# Engineering a nanobody against a Rhodanobacter LprI domain protein

The target was the lysozyme inhibitor LprI N-terminal domain-containing protein from Rhodanobacter sp. B04.

Target sequence: MIRIFLRLFLVLGSTQCLAQKADYELMPKKVLLQMTTVNVLIPQARSQQADFQSAIGEAMASRVASCELRHLEGTTTDSEARVLYFTWGAGQKREKEEVVAKFGNDDYTSAIAKYVDAVSDCLEETILLKKKLLEIAQASP

Starting nanobody, numbered sequentially: QVQLVESGGALVQPGGSLRLSCAASGFTNPVFLIRWYRQAPGKEREWVAGMVVAFGLTSYEDSVKGRFTISRDDARNTVYLQMNSLKPEDTAVYYCNVISGGIYWGQGTQVTVSS

In silico complex, binder last:
Amino acid sequence: MIRIFLRLFLVLGSTQCLAQKADYELMPKKVLLQMTTVNVLIPQARSQQADFQSAIGEAMASRVASCELRHLEGTTTDSEARVLYFTWGAGQKREKEEVVAKFGNDDYTSAIAKYVDAVSDCLEETILLKKKLLEIAQASP
Amino acid sequence: QVQLVESGGALVQPGGSLRLSCAASGFTNPVFLIRWYRQAPGKEREWVAGMVVAFGLTSYEDSVKGRFTISRDDARNTVYLQMNSLKPEDTAVYYCNVISGGIYWGQGTQVTVSS
């Protein structure tokens, strides 16, 4: 249970009373995307590293998720970041119908498209490193 | 060895329907993202539809929204693109793309919409 989790836990502890009313309505975009990163982007990136030993897989997942966070910070509106957080970033996946009822179809569709673009772009940015790391791992006597 | 094999491309009249299939095998990582792209002659390959598999989230390019549906049959490891109300501007080679620990492309299947 690592220093990163402890720091995130302390930050969440210090902001929980501000988020009680409607956690996505009062949270800045940066916090919404950081929570989405912890709850969705990192675990999803980790699931894509089955070819690596655990420590290398964790490092690769962190690099991919950090790239995805930077993309979403640069491309999403505040409303789109709330959509991503409400849909899965809060730690529970909600159905499309519930999300669309809350935010409208346009914001839902745009948020999903930007999420997909971030994942795709960051895979392209990291795929050469992944291939090189796999070559090194396979060359080990 | 990962393999993606598209099928179902054909010549069809405007207003017709086709169902494209993409048979997938050899993946060792969970399938994360499934996409369909198309490429008309002399043009760049363009995104058509996508599915984030783990969350069942789908999205579509504006010109196909309401006409095309992406889906997956987990039991058969097969991805589909149902295309309805086809128009001449839908004429292209259609490619299946899968993200699963890497980026994988199929060979493409030709769709021609012509009277």
């Amino acid at each position: 249970m690592i220093r990163i989790f402890l720091r995130l836990f302390l930050v969440l502890g210090s902001t929980q009373c501000l988020a009680q009313k409607a956690d996505y309505e009062l949270m800045p975009k940066k916090v919404l995307l950081q929570m989405t990163t912890v709850n969705v982007l990192i675990p999803q990136a980790r699931s894509q590293q089955a070819d690596f030993q655990s420590a290398i897989g964790e490092a690769m997942a962190s690099r991919v998720a950090s790239c995805e966070l930077r993309h979403l910070e640069g491309t999403t509106t505040d409303s789109e970041a709330r959509v991503l957080y409400f849909t899965w970033g809060a730690g529970q996946k909600r159905e499309k119908e519930e999300v669309v009822a809350k935010f409208g179809n346009d914001d839902y569709t745009s948020a999903i498209a930007k999420y997909v673009d971030a994942v795709s772009d960051c895979l392209e940015e990291t795929i050469l490193l992944k291939k090189k790391l796999l070559e090194i791992a396979q060359a080990s006597p | 060895q990962v393999q993606l094999v598209e099928s179902g491309g054909a010549l069809v009249q405007p207003g017709g329907s086709l169902r494209l299939s993409c048979a997938a095998s050899g993946f060792t990582n969970p399938v994360f993202l499934i996409r369909w792209y198309r490429q008309a002659p002399g043009k760049e390959r363009e995104w058509v539809a996508g599915m984030v598999v783990a969350f069942g989230l789908t999205s579509y390019e504006d010109s196909v929204k309401g006409r095309f549906t992406i889906s997956r049959d987990d039991a058969r490891n097969t991805v589909y693109l149902q295309m309805n109300s086809l128009k001449p501007e839908d004429t292209a080679v259609y490619y299946c793309n899968v993200i699963s620990g890497g980026i994988y492309w199929g060979q493409g299947t030709q769709v021609t919409v012509s009277s």

All structures and outcomes described here were computed rather than measured, and real binding may differ.

## Design 1: F32N/I99L

The predicted effect of F32N/I99L on the starting nanobody was negative. In CDR1, F32 had rested against target Q44, Q48, Y115 and V119, while I99 in CDR3 met target L123. The mutant could not be placed reliably on the target, and the effects of losing the ring and changing the branching could not be separated.

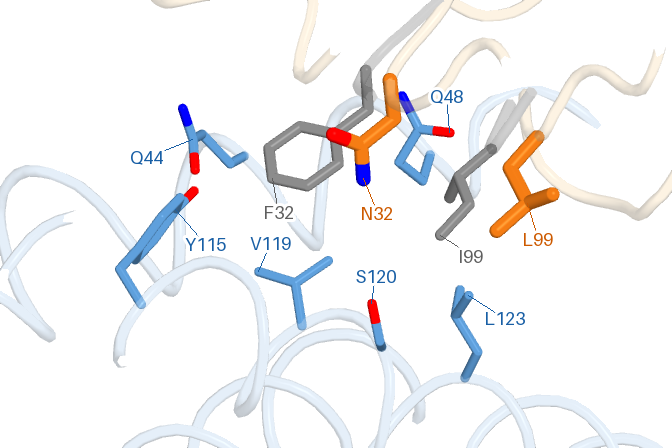
F32N/I99L near target Q44, Q48, Y115, V119 and L123, with old side chains in gray, new ones in orange and target residues in blue. Here and below, any dashes link polar atoms that lie close in one sampled model; a bond that most other predictions lack is treated as absent in the text.

## Design 2: N29T/V52Y

N29T/V52Y came out far behind the starting design in the prediction. N29 in CDR1 had hydrogen-bonded to target D51 and the backbone of target A50, and V52 in CDR2 had packed against target Y115. A bulky tyrosine may have crowded that helix, but there was no dependable pose in which to check this.

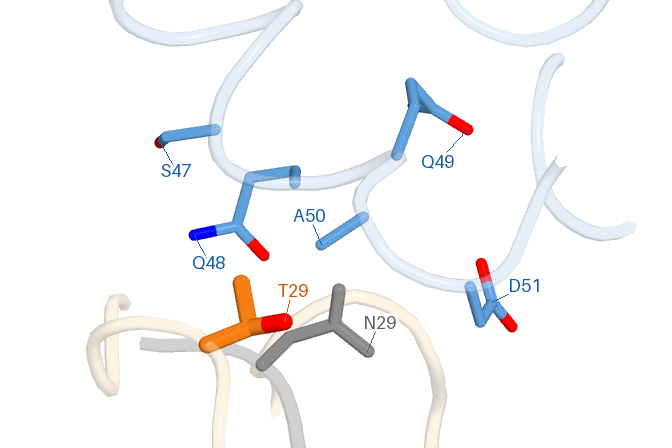
N29T beside target Q48, A50 and D51.

## Design 3: F55N

F55N was predicted to impair binding. This CDR2 phenylalanine had lain against target V40, W88 and K93, with its backbone hydrogen-bonded to the lysine. The mutant's placement was uncertain, suggesting that the starting pose relied on nonpolar packing that a small amide could not supply.

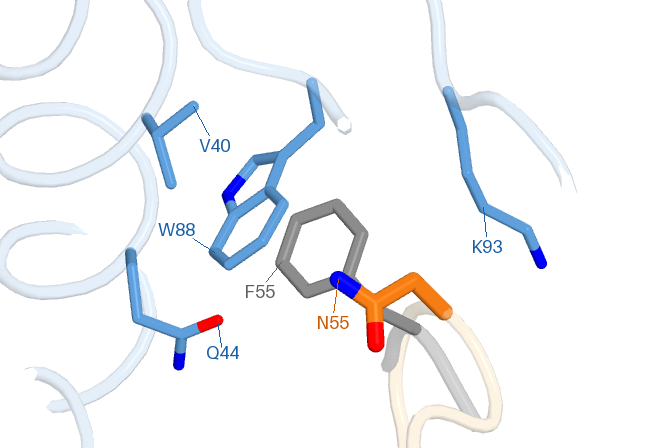
F55N among target V40, Q44, W88 and K93.

## Design 4: F32Q/F55M/I99N

With F32Q/F55M/I99N the modelled interface deteriorated, and the starting sequence remained the best design so far. The mutations removed the rings facing target Y115 and W88 and made the residue facing target L123 polar. Lost hydrophobic contact was a plausible cause, although no clear binding mode emerged.

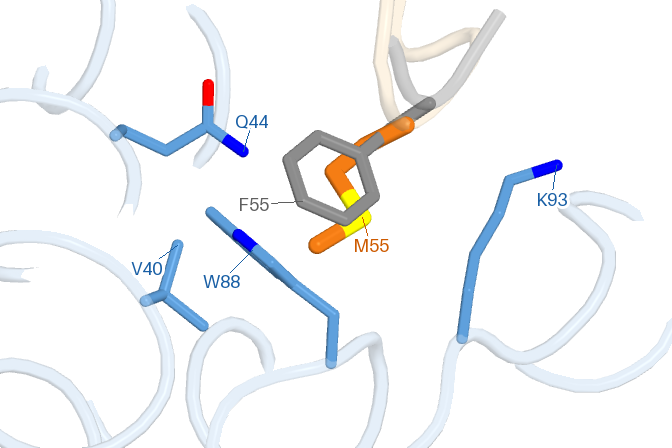
F55M with target V40, Q44, W88 and K93.

## Design 5: G101D

G101D greatly improved the modelled interface and was carried forward. The backbone of G101 in CDR3 had hydrogen-bonded to target Q48 and K130, whereas the aspartate had no consistent partner. The nanobody shifted, so that its R35 formed a salt bridge with target E124, its L33 met target S120 and its V52 reached target V116. Nanobody T28 and N29 gave up their hydrogen bonds around target A50 and D51.

The benefit therefore seemed indirect. Aspartate allows fewer backbone conformations than glycine, which may have favored the new pose.

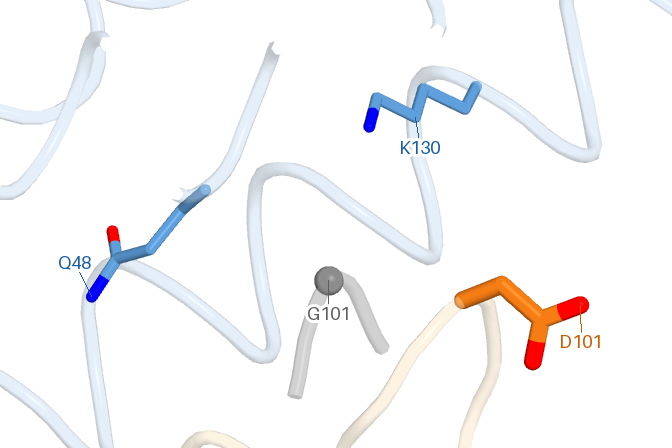
G101D with target Q48 and K130.

## Design 6: R35Y/T58M/G102Y

Added to the G101D design, R35Y/T58M/G102Y had a strongly negative predicted effect. R35 in CDR1 had hydrogen-bonded to target S120 and paired with the charge of target E124. T58 in CDR2 had only grazed target I112 and V116, as had G102 in CDR3 at target I127. Losing the salt bridge was a likely cause, but the mutant lacked a reliable pose and the other mutations may have contributed.

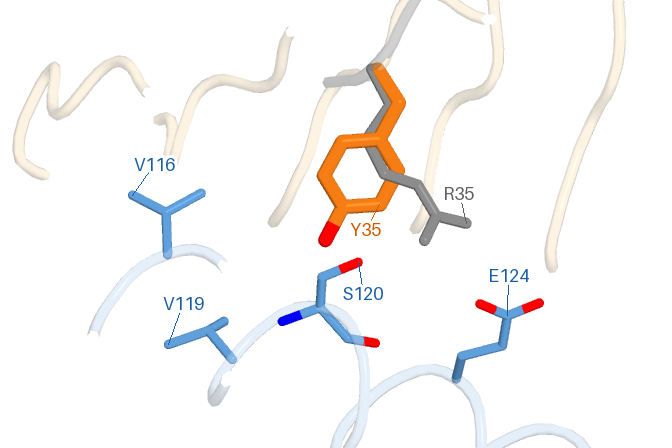
R35Y, laid onto the earlier design's pose, near target V116, S120 and E124.

## Design 7: V52I

V52I was predicted to impair binding severely and was dropped. Like valine, the isoleucine in CDR2 sat against target Y115, V116 and V119. Elsewhere, nanobody F55 lost contact with target Y115, while nanobody F32 and I103 gained target L123 and L128, respectively. These modest changes did not explain so large a penalty.

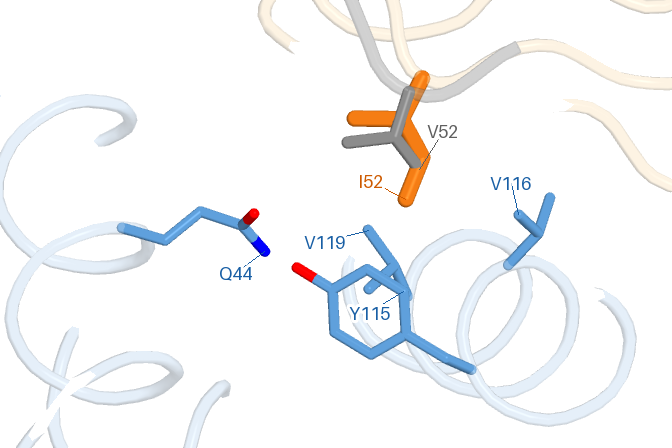
V52I facing target Y115, V116 and V119.

## Design 8: F32N/L33V

F32N/L33V came out ahead in the prediction and joined G101D in the best design so far. Both smaller CDR1 side chains kept their partners, target Q48 for N32 and target S120 for V33. Nanobody I99 gained packing against target S120, although R35 lost its hydrogen bond to that serine and F55 parted from target Y115.

F32N had been part of an unfavorable pair in design 1. By this stage, however, the ring packed only against the polar target Q48, so it may have become dispensable. The accompanying mutation also differed, and neither F32N nor L33V could be credited alone.

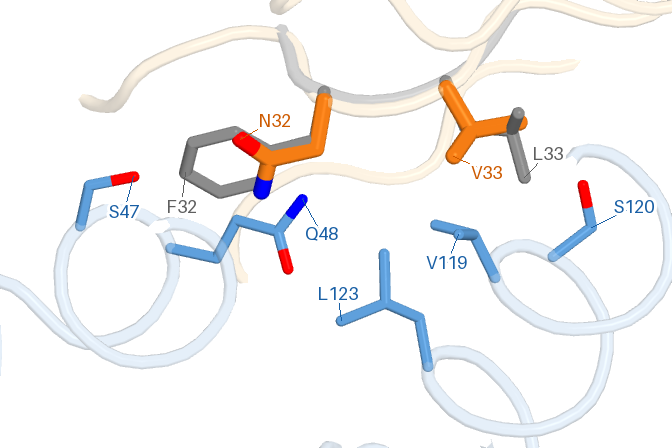
F32N/L33V near target Q48, V119, S120 and L123.

## Design 9: V33T/R35Y/I103V

The modelled interface deteriorated sharply with V33T/R35Y/I103V. Nanobody V33 had touched target S120, R35 had paired with target E124, and I103 in CDR3 had covered target E124, I127 and L128. No trustworthy pose was obtained. As in design 6, the result was consistent with a need for positive charge at nanobody position 35, without isolating it.

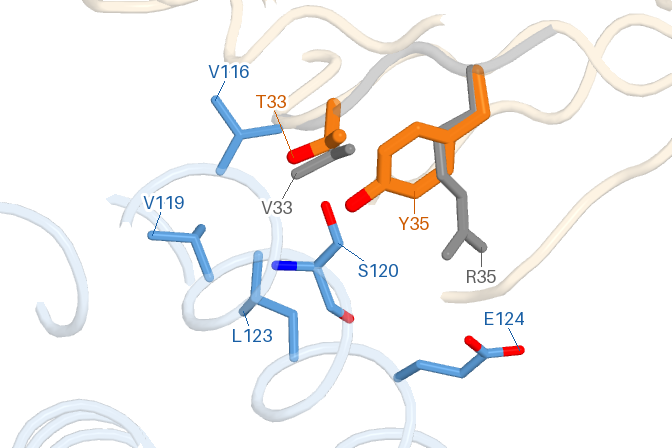
V33T/R35Y, superimposed on the earlier design's pose, near target S120, L123 and E124.

## Design 10: N32R/I103V

For N32R/I103V, the predicted effect was strongly negative. Nanobody R32 stayed against target Q48, hydrogen-bonded to its backbone and reached target L123. The shorter V103 retained target E124 but lost target I127 and L128. That lost hydrophobic packing may have outweighed the arginine's new contacts, or the long, charged arginine may itself have been unfavorable.

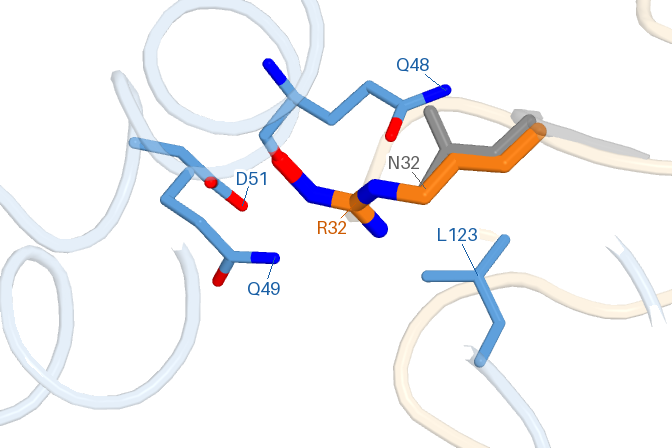
N32R beside target Q48, D51 and L123.

## Design 11: N29H/A54S/F55N

N29H/A54S/F55N was predicted to improve binding over design 8, and all three mutations were kept. In CDR1, N29 had lacked a stable partner, but H29 hydrogen-bonded to target D51 and packed against both it and target L134. Histidine can do both because its flat ring carries hydrogen-bonding nitrogens. In CDR2, S54 only brushed target Q44, as alanine had, while N55 exchanged packing against target V40, W88 and K93 for a hydrogen bond to target Y115.

Nanobody P30 also met target D51, R35 regained its hydrogen bond to target S120, and S59 bonded to target D117. F55N alone had been unfavorable in design 3, so either the shifted pose suited it or its companions offset its cost.

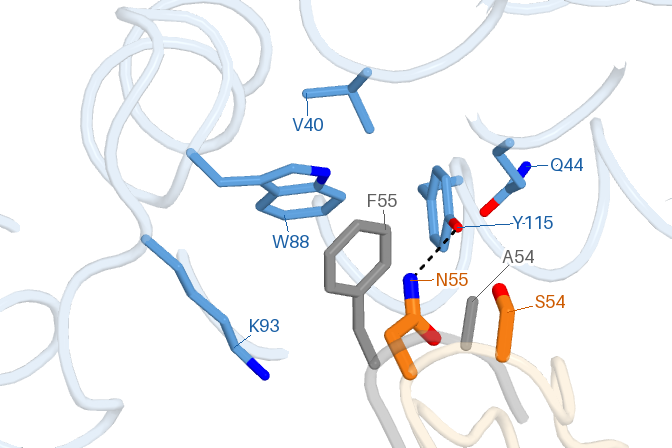
A54S/F55N with target V40, Q44, W88, K93 and Y115.

## Design 12: V31I/V52I/G102D

V31I/V52I/G102D came out about level in the prediction, leaving design 11 as the best design so far. Nanobody position 31 had no regular contact with either side chain. I52 added target Y115 to its neighbors, and D102 formed a salt bridge with target K131. Nanobody I99 and I103 also gained packing, but H29 left target D51 and L134 for target A50. Gains and losses may have cancelled, possibly masking the cost of V52I seen in design 7.

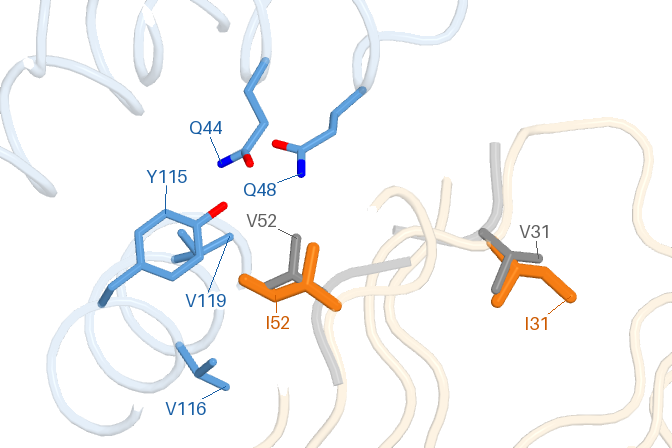
V31I/V52I near target Q44, Q48, Y115, V116 and V119.

## Design 13: P30R/R35K/G50L

P30R/R35K/G50L fell behind in the prediction. In CDR1, R30 replaced proline's packing against target D51 with backbone-mediated hydrogen bonds to target S47 and D51, and K35 preserved arginine's bonds to target S120 and E124. In CDR2, L50 packed against target V116 and S120, where glycine had made little contact. However, nanobody H29 lost its hydrogen bond to target D51 and its contact with target L134. Removing the rigid proline may have loosened the neighboring histidine.

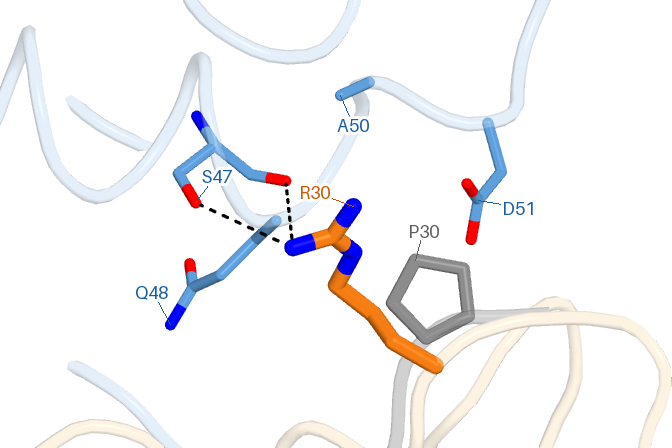
P30R beside target S47, Q48, A50 and D51.

## Design 14: L57V/S100D

A large deterioration of the modelled interface followed L57V/S100D. V57 in CDR2 kept leucine's partners, target W88, I112 and Y115, and position 100 in CDR3 still only skimmed target I127 and K130. Elsewhere, nanobody H29 lost target L134, P30 lost target D51, and R35 lost its hydrogen bond to target S120, while new contacts appeared with target Q44, T109 and E124. The mutated residues' own contacts offered no explanation, so the harm may have been indirect.

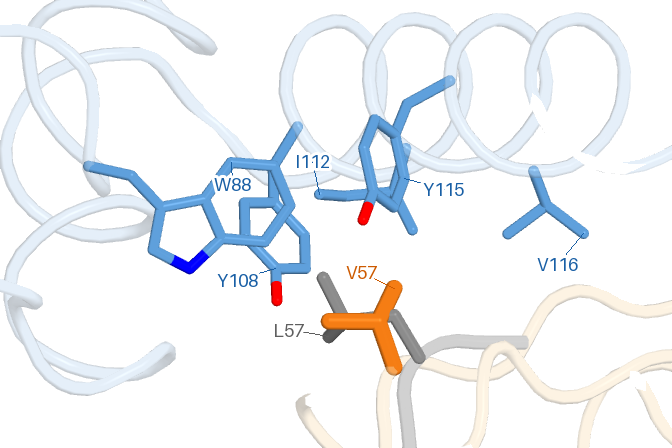
L57V among target W88, Y108, I112 and Y115.

## Design 15: N32F/I99V/D101A

N32F/I99V/D101A was predicted to impair binding greatly and was not kept. Nanobody F32 still lay against target Q48 but lacked asparagine's hydrogen bond to its backbone. In CDR3, I99 and D101 had lightly touched a broad patch that included target E124, K130 and K131, whereas V99 and A101 only grazed target L123 and I127. Nanobody H29 and P30 also lost packing. Aspartate may have offered a loose attraction to the target lysines, though this combination could not establish that.

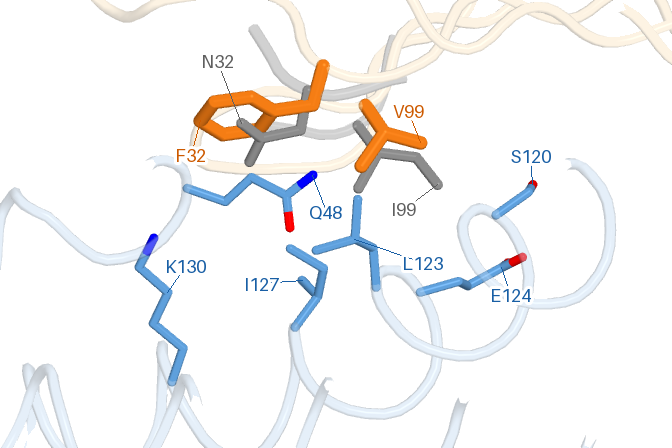
N32F/I99V near target Q48, S120, L123, E124 and I127.

## The final design

Design 11 was the best overall, far ahead of the start in the prediction. It carried N29H/F32N/L33V/A54S/F55N/G101D, and its interface was modelled with confidence.

Final sequence: QVQLVESGGALVQPGGSLRLSCAASGFTHPVNVIRWYRQAPGKEREWVAGMVVSNGLTSYEDSVKGRFTISRDDARNTVYLQMNSLKPEDTAVYYCNVISDGIYWGQGTQVTVSS

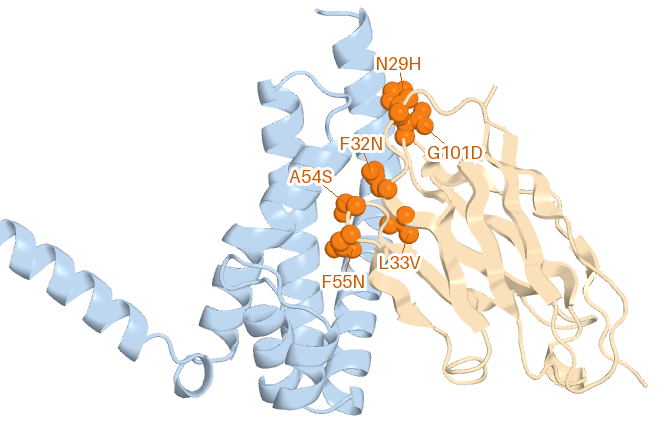
The final complex, with the target in pale blue, the nanobody in pale orange and side chains that differ from the start as orange spheres.

## What this target wants from a binder

The predictions favored a nanobody lying along the target helix that includes I112 through I127. Aliphatic side chains supplied the packing: V33 against target S120, V52 against target V116 and V119, L57 against target W88, I112 and Y115, and I103 against target E124 and I127. Polar groups complemented them, with the positive R35 engaging target S120 and E124, N55 bonding to target Y115 and S59 to target D117.

Around target Q48 and D51, the favored nanobody residues were a hydrogen-bonding ring at 29, proline at 30 and a small amide at 32. Aspartate at 101 was the only gain traced to a single mutation, and asparagine at 32 and 55 appeared in improved designs only after it had shifted the pose.

The predictions argued against enlarging nanobody V52 and, on the weaker evidence of combined mutations, against tyrosine at 35, shortening L57 or I103, and replacing P30 or I99. Added contacts alone did not ensure better predicted binding, particularly when H29 lost its hold on target D51 and L134.